# Editing a minibinder against an Fe-S oxidoreductase

The starting design is a 73-residue minibinder, modelled with its strands lying against an Fe-S oxidoreductase from Isosphaeraceae.

Target: MGARPRGRSRGHREPDRRRGPHTAGPGARPGPGADRGRGRRFARRVACYAWASPTTSLGLLAGLLTLASGGGARVRRGALEFHGGFSRWFGGRCGFEAMTLGHVILGRSAFMLDVLRDHEQAHVRQVERWGPAFIPAYLIASYLAWRRGGHYYLDNWFERDARRAAGEDRR

Starting binder: MLRFTEVPMDPDELDRYRILSPEEAARIEEAFLEQQPEGYHVLKAVMRTDDGRRYVLARRPDGTFELVEAVEQ

Here is the predicted structure of the unmutated complex.
Amino acid sequence: MGARPRGRSRGHREPDRRRGPHTAGPGARPGPGADRGRGRRFARRVACYAWASPTTSLGLLAGLLTLASGGGARVRRGALEFHGGFSRWFGGRCGFEAMTLGHVILGRSAFMLDVLRDHEQAHVRQVERWGPAFIPAYLIASYLAWRRGGHYYLDNWFERDARRAAGEDRR
Amino acid sequence: MLRFTEVPMDPDELDRYRILSPEEAARIEEAFLEQQPEGYHVLKAVMRTDDGRRYVLARRPDGTFELVEAVEQ
């Protein structure tokens, strides 16, 4: 019979003498420097969303079409991901498995959104930097790549940057 | 020895796949890359949930995607 010995006396919890009367509670506010850092990060995030918002608006229109056509939506890493429905059809017509428009990512399937998320999130960061100019800048980058004798897609700086960010290097 | 055969990428069927863990994927991905020309990139090794067949999702050197079944010989 393998019974655990359990005859321990019940000890009173000794008061923690190290807790001073001025110990801040769980809701104590951080110092002024920590507040400024949090406020700056929040303001930066708001600025990024505002700066990308014209491009995000295009993505949201496509996302509404996707929902209206039986597709789905989810939130991942600060972006809306839409899949199926209109997004599936649109990707087939345009030759993409996923596309980023601001803080919206359209995918032909939820599976490919999972596979390509790191790559598309690099484009989200690019849109946060370039804002409304992202689409024109992307097209110019494709033109410059083609002018230099390269591939308009593979040698586009924005696509090279996204592949680096997603760890898509050879071997 | 693994042999690789391309299959169609049907968007209606892609949700039947599960991404393999790094441990499950390592042998398949290495075998695939050893057999390919330079410029291929493996995105994920995956398994079809209804039959357990294993696949590699890769990017070709031209940037297009392909799905290939890994078959033991």

Binder Leu14, Tyr17 and Val46 gather around target Phe111, while binder Leu43, Lys44, Leu57 and Phe65 cover target Met112, Val115 and Leu116. Salt bridges join binder Asp12 to target Arg88 and binder Arg59 to target Glu168.

All structures and changes in binding here are predictions, not measurements. Each step edits the baseline, the best binder so far.

## Step 1: Asp37 and Leu61

Carrying aspartate in place of Pro37 and leucine in place of Pro61, the modelled complex appears far less stable than the baseline. Position 37 loses a glancing contact with target Arg171, and position 61 still only brushes target Leu154. These small changes explain little, though the prolines may stiffen their loops. Neither edit stays.

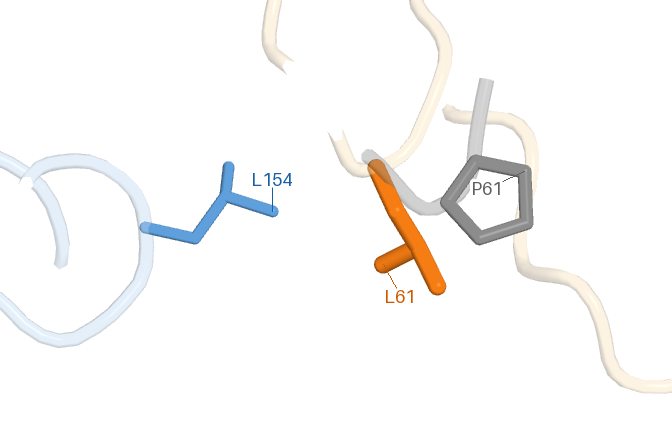
Leucine in place of Pro61 near target Leu154, with the old side chain gray, the new orange and target residues blue. Here and below, any dashes link polar atoms that lie close in one sampled model; some don't hold up in repeat predictions, and the text doesn't count them.

## Step 2: Asp38 and Leu61

With aspartate in place of Glu38 and leucine in place of Pro61, predicted affinity falls sharply. No reliable binding arrangement emerges, although both original residues only graze the target. Leu61 recurs from step 1 but is not isolated. The baseline stands.

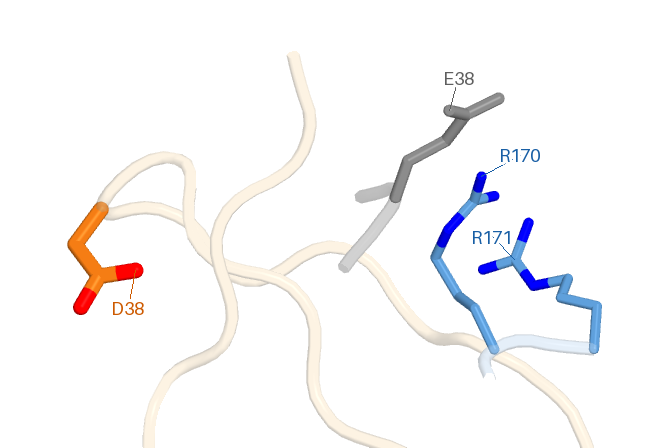
Aspartate in place of Glu38, overlaid on the earlier pose beside target Arg170 and Arg171.

## Step 3: Val41 and Ile59

According to the prediction, valine in place of His41 and isoleucine in place of Arg59 make the binder better at holding the target. Val41 rests against target Arg163, whereas histidine only skimmed target Glu168 and Asp169. Ile59 gives up the salt bridge, but binder Lys44 gains a hydrogen bond to the backbone of target Val115. Both new residues are beta-branched and may steady their strands. The pair carries forward.

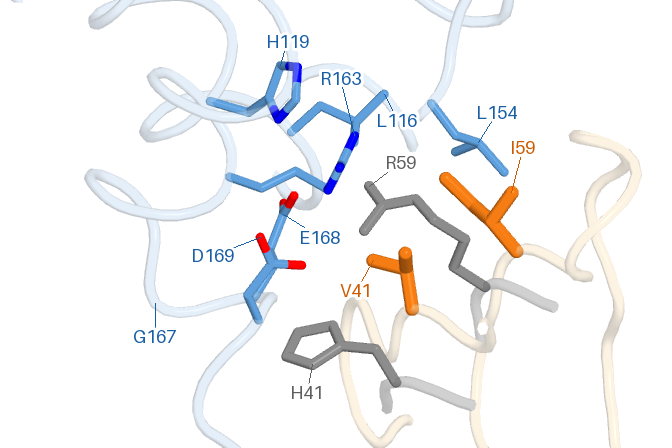
Valine in place of His41 and isoleucine in place of Arg59, with target Leu154, Arg163 and Glu168.

## Step 4: His42 and Trp62

Relative to the baseline, histidine in place of Val42 and tryptophan in place of Asp62 give a far poorer predicted binder. Asp62 had a backbone hydrogen bond to target His151, and bulky tryptophan might distort that binder loop, but the variant's placement is too uncertain to tell. Both edits are dropped.

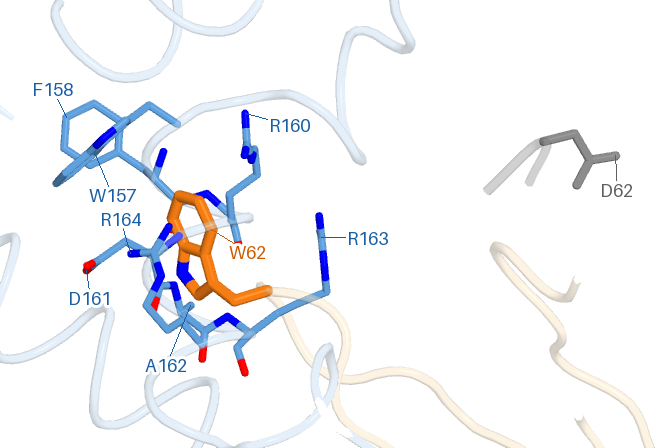
Tryptophan in place of Asp62, overlaid on the earlier pose with target Trp157 through Arg164.

## Step 5: Val43, Met57 and Ala61

Carrying valine in place of Leu43, methionine in place of Leu57 and alanine in place of Pro61, the computed complex looks much less stable. The shorter Val43 no longer reaches target Leu116 and Glu168, and position 57 trades target Phe111 and Val115 for Met112. The binder shifts, perhaps because its central packing loosens. The baseline is unchanged.

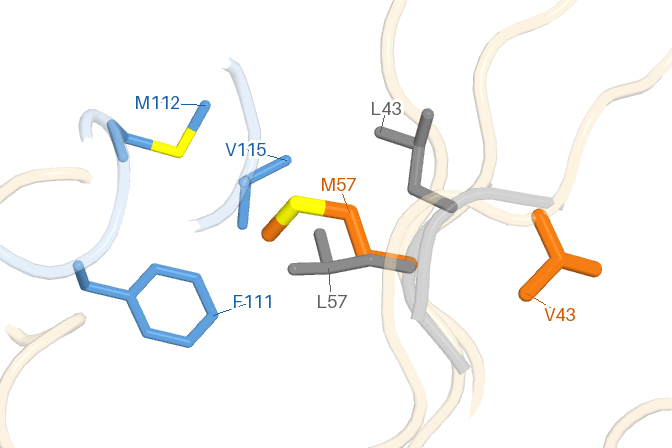
Methionine in place of Leu57 and valine in place of Leu43 near target Phe111, Met112 and Val115, with the old binder overlaid on the new pose.

## Step 6: Tyr12, Phe19 and Tyr46

With tyrosine in place of Asp12, phenylalanine in place of Ile19 and tyrosine in place of Val46, expected affinity decreases. Tyr12 exchanges the salt bridge to target Arg88 for packing and a hydrogen bond to target Arg108. The other rings find no new partners, so the lost charge pairing may matter. None is kept.

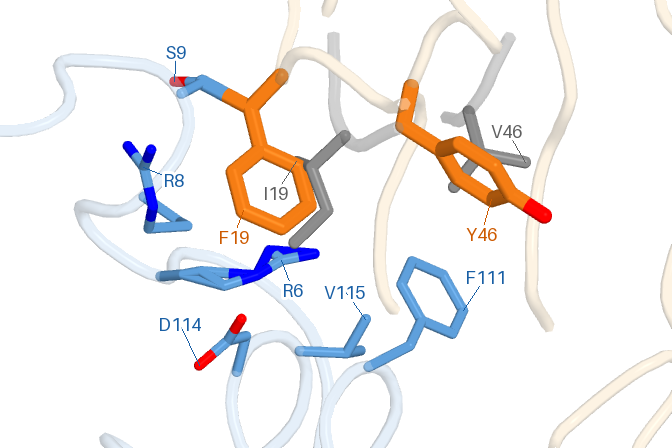
Phenylalanine in place of Ile19 and tyrosine in place of Val46, with target Phe111, Asp114 and Val115.

## Step 7: Glu11 and Ser41

Glutamate in place of Pro11 and serine in place of Val41 are predicted to weaken the binder's hold. Glu11 pairs with target Arg108 but sits near target Glu97, where repulsion may offset the gain. Ser41 swaps packing against target Arg163 for a hydrogen bond to the backbone of target Glu168. Both are discarded.

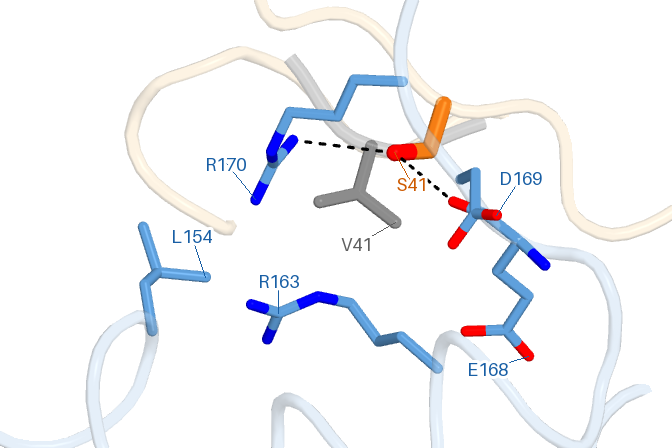
Serine in place of Val41, with target Arg163 and Glu168.

## Step 8: Gly14 and Gln43

Against the baseline, glycine in place of Leu14 and glutamine in place of Leu43 make a poorer binder in the prediction. Lacking a side chain, Gly14 lets go of target Phe111 and Met112. Gln43 adds a hydrogen bond to target Glu168, apparently too little compensation as the binder shifts. Neither carries forward.

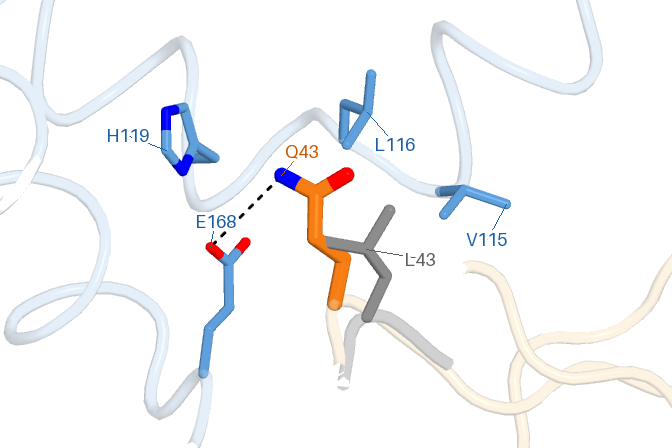
Glutamine in place of Leu43, with target Leu116 and Glu168.

## Step 9: Tyr19 and Asn61

Carrying tyrosine in place of Ile19 and asparagine in place of Pro61, the modelled complex appears less stable. Position 19 moves from target Asp114 to Phe111, possibly crowding binder Leu14 off that ring. The pose shifts, and binder Asp12 loses its salt bridge. Asn61 remains peripheral. The baseline holds.

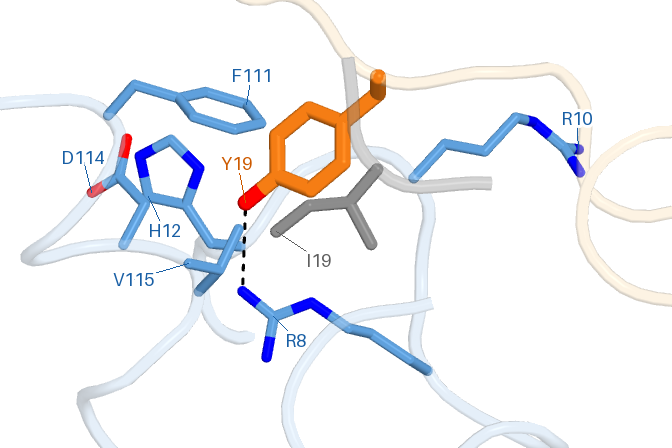
Tyrosine in place of Ile19, with target Phe111, Asp114 and Val115.

## Step 10: Val19 and Tyr57

With valine in place of Ile19 and tyrosine in place of Leu57, computed affinity drops steeply. Both original side chains lean on target Val115. Shrinking one while enlarging the other may spoil the fit, though no trustworthy pose is available to check. Both edits are set aside.

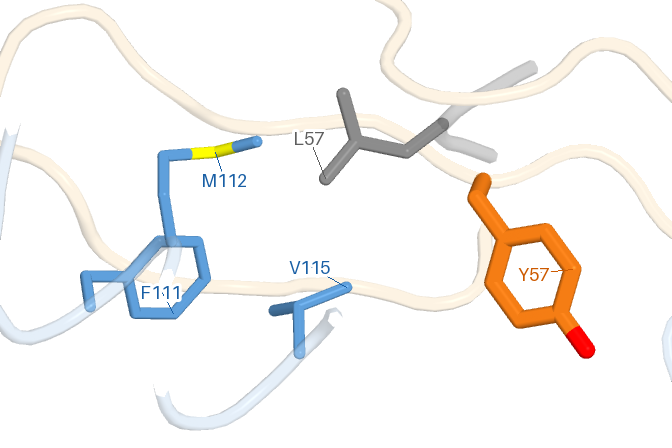
Tyrosine in place of Leu57, with target Phe111, Met112 and Val115.

## Step 11: Arg41 and Tyr43

According to the prediction, arginine in place of Val41 and tyrosine in place of Leu43 make the binder far worse at holding the target. Position 41 leaves target Arg163 for Arg171, and Tyr43 hydrogen-bonds to target Glu168. The added bulk may drive the accompanying shift, in which binder Lys44 and Asp62 lose their hydrogen bonds. Neither edit stays.

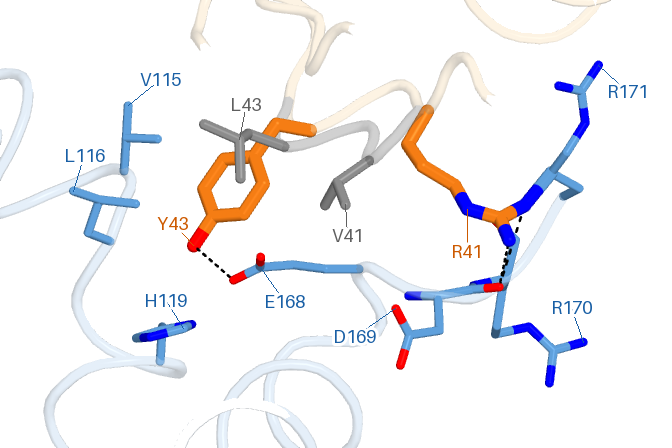
Arginine in place of Val41 and tyrosine in place of Leu43, with target Leu116, Glu168 and Arg171.

## Step 12: Phe17, Gln29 and Ile43

Relative to the baseline, phenylalanine in place of Tyr17, glutamine in place of Glu29 and isoleucine in place of Leu43 give a better predicted binder. Phe17 stays on target Phe111, Gln29 makes no lasting contact, and Ile43 keeps target Glu168 while losing Leu116. The benefit may be indirect, since binder Met9 now meets target Glu97 and Met112, and binder Ile19 reaches target Phe111. All three edits enter the baseline, their contributions unresolved.

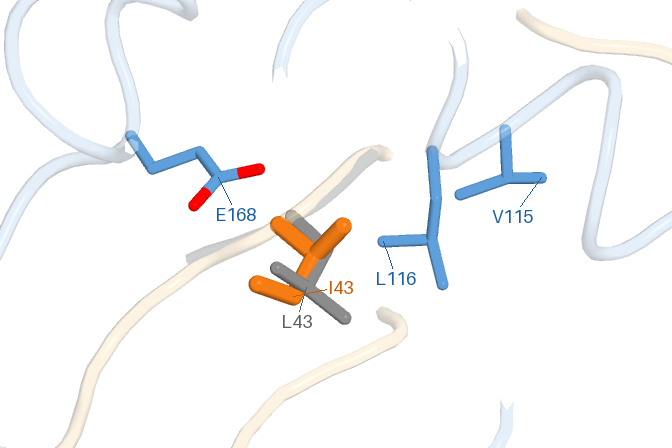
Isoleucine in place of Leu43, with target Val115, Leu116 and Glu168.

## Step 13: Thr14 and Gln40

Carrying threonine in place of Leu14 and glutamine in place of Tyr40, the predicted complex appears far less stable. Polar Thr14 hydrogen-bonds to target Ser109 instead of covering target Phe111 and Met112. Position 40 loses its backbone pairing with target Arg171 as the binder shifts, suggesting that two anchors loosen together. Both edits are dropped.

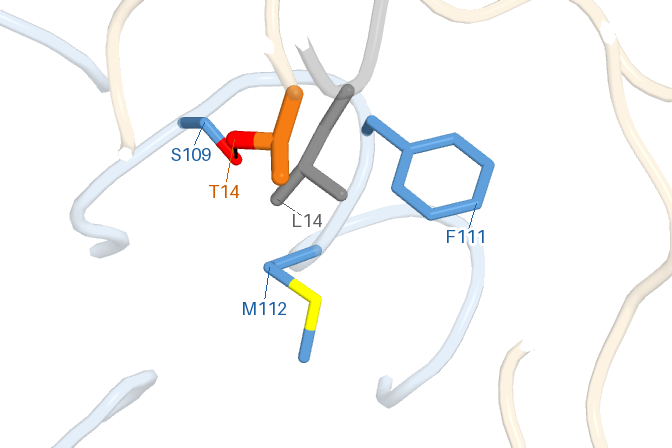
Threonine in place of Leu14, with target Ser109, Phe111 and Met112.

## Step 14: Glu18, Met34 and Tyr42

With glutamate in place of Arg18, methionine in place of Glu34 and tyrosine in place of Val42, predicted affinity decreases greatly. Positions 18 and 34 lose only faint contacts. In the shifted pose, Tyr42 lies against target Gly167 and Glu168 but forfeits backbone pairing with target Asp169, plausibly the costlier change. The baseline stands.

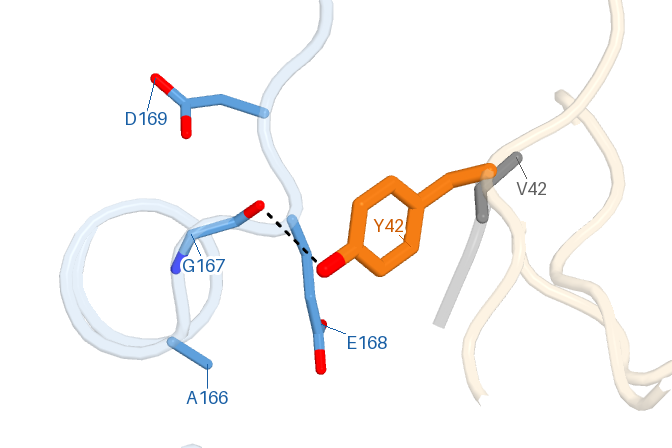
Tyrosine in place of Val42, with target Gly167, Glu168 and Asp169.

## Step 15: Ser41, Phe57 and Asn62

Serine in place of Val41, phenylalanine in place of Leu57 and asparagine in place of Asp62 are predicted to weaken the binder's hold severely. Val41 had nestled among target Arg163, Glu168 and Arg170, and Leu57 against target Met112 and Val115. A small polar group and a rigid ring may fit these sites poorly, but the variant cannot be placed reliably. None is kept.

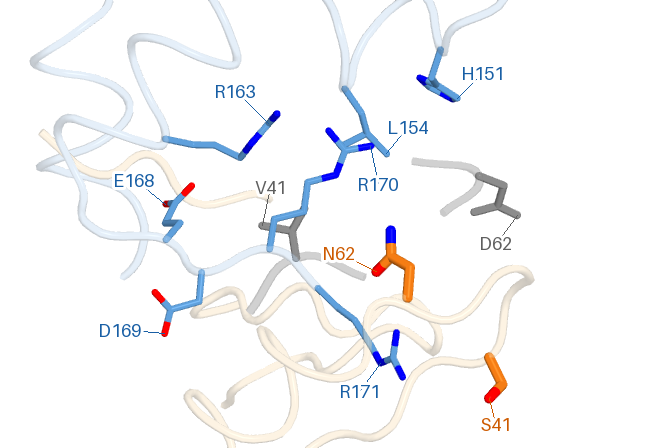
Serine in place of Val41 and asparagine in place of Asp62, overlaid on the earlier pose with target His151, Arg163 and Glu168.

## Step 16: Ser39 and Tyr44

Compared with the baseline, serine in place of Gly39 and tyrosine in place of Lys44 yield a far poorer predicted binder. Gly39 had hydrogen-bonded to the target backbone at Arg171, and Lys44 at Val115. Either link may be disrupted, though without a dependable pose the cause stays open. Neither edit is retained.

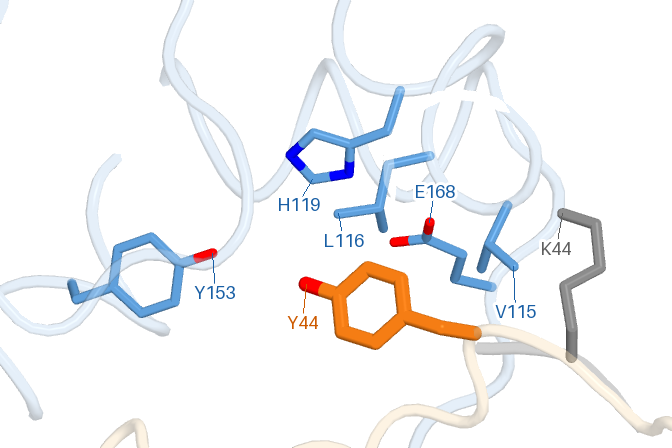
Tyrosine in place of Lys44, overlaid on the earlier pose with target Val115, His119 and Glu168.

## The resulting design

The best design combines Val41 and Ile59 from step 3 with Phe17, Gln29 and Ile43 from step 12. It is predicted to bind far better than the start, with a confidently modelled interface.

Final binder: MLRFTEVPMDPDELDRFRILSPEEAARIQEAFLEQQPEGYVVIKAVMRTDDGRRYVLAIRPDGTFELVEAVEQ

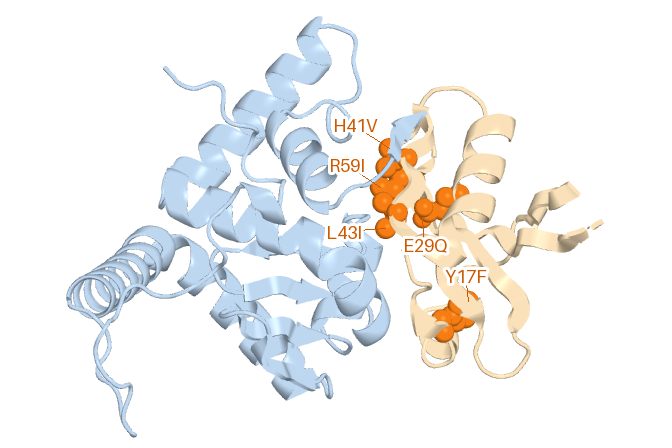
The final complex, with the target pale blue, the binder pale orange and changed side chains as orange spheres.

## What this target wants

The predictions favor nonpolar cover over target Phe111, Met112, Val115 and Leu116, supplied by binder Met9, Leu14, Phe17, Ile19, Val46, Leu57 and Phe65. They also favor backbone pairing of binder Gly39, Tyr40 and Val42 with the target's terminal strand, alongside valine at binder position 41 and isoleucine or leucine at 43. The favored polar links include binder Asp12 to target Arg88, binder Lys44 to the backbone of target Val115, and binder Asp62 to target His151.

Because every step combines edits, cautions about single binder positions are tentative. The predictions disfavor designs with aromatic rings at 19, 42 or 57, glycine or threonine at 14, serine or arginine at 41, or a replacement for Pro61. They also argue against gaining a side-chain hydrogen bond at the expense of existing packing or backbone links.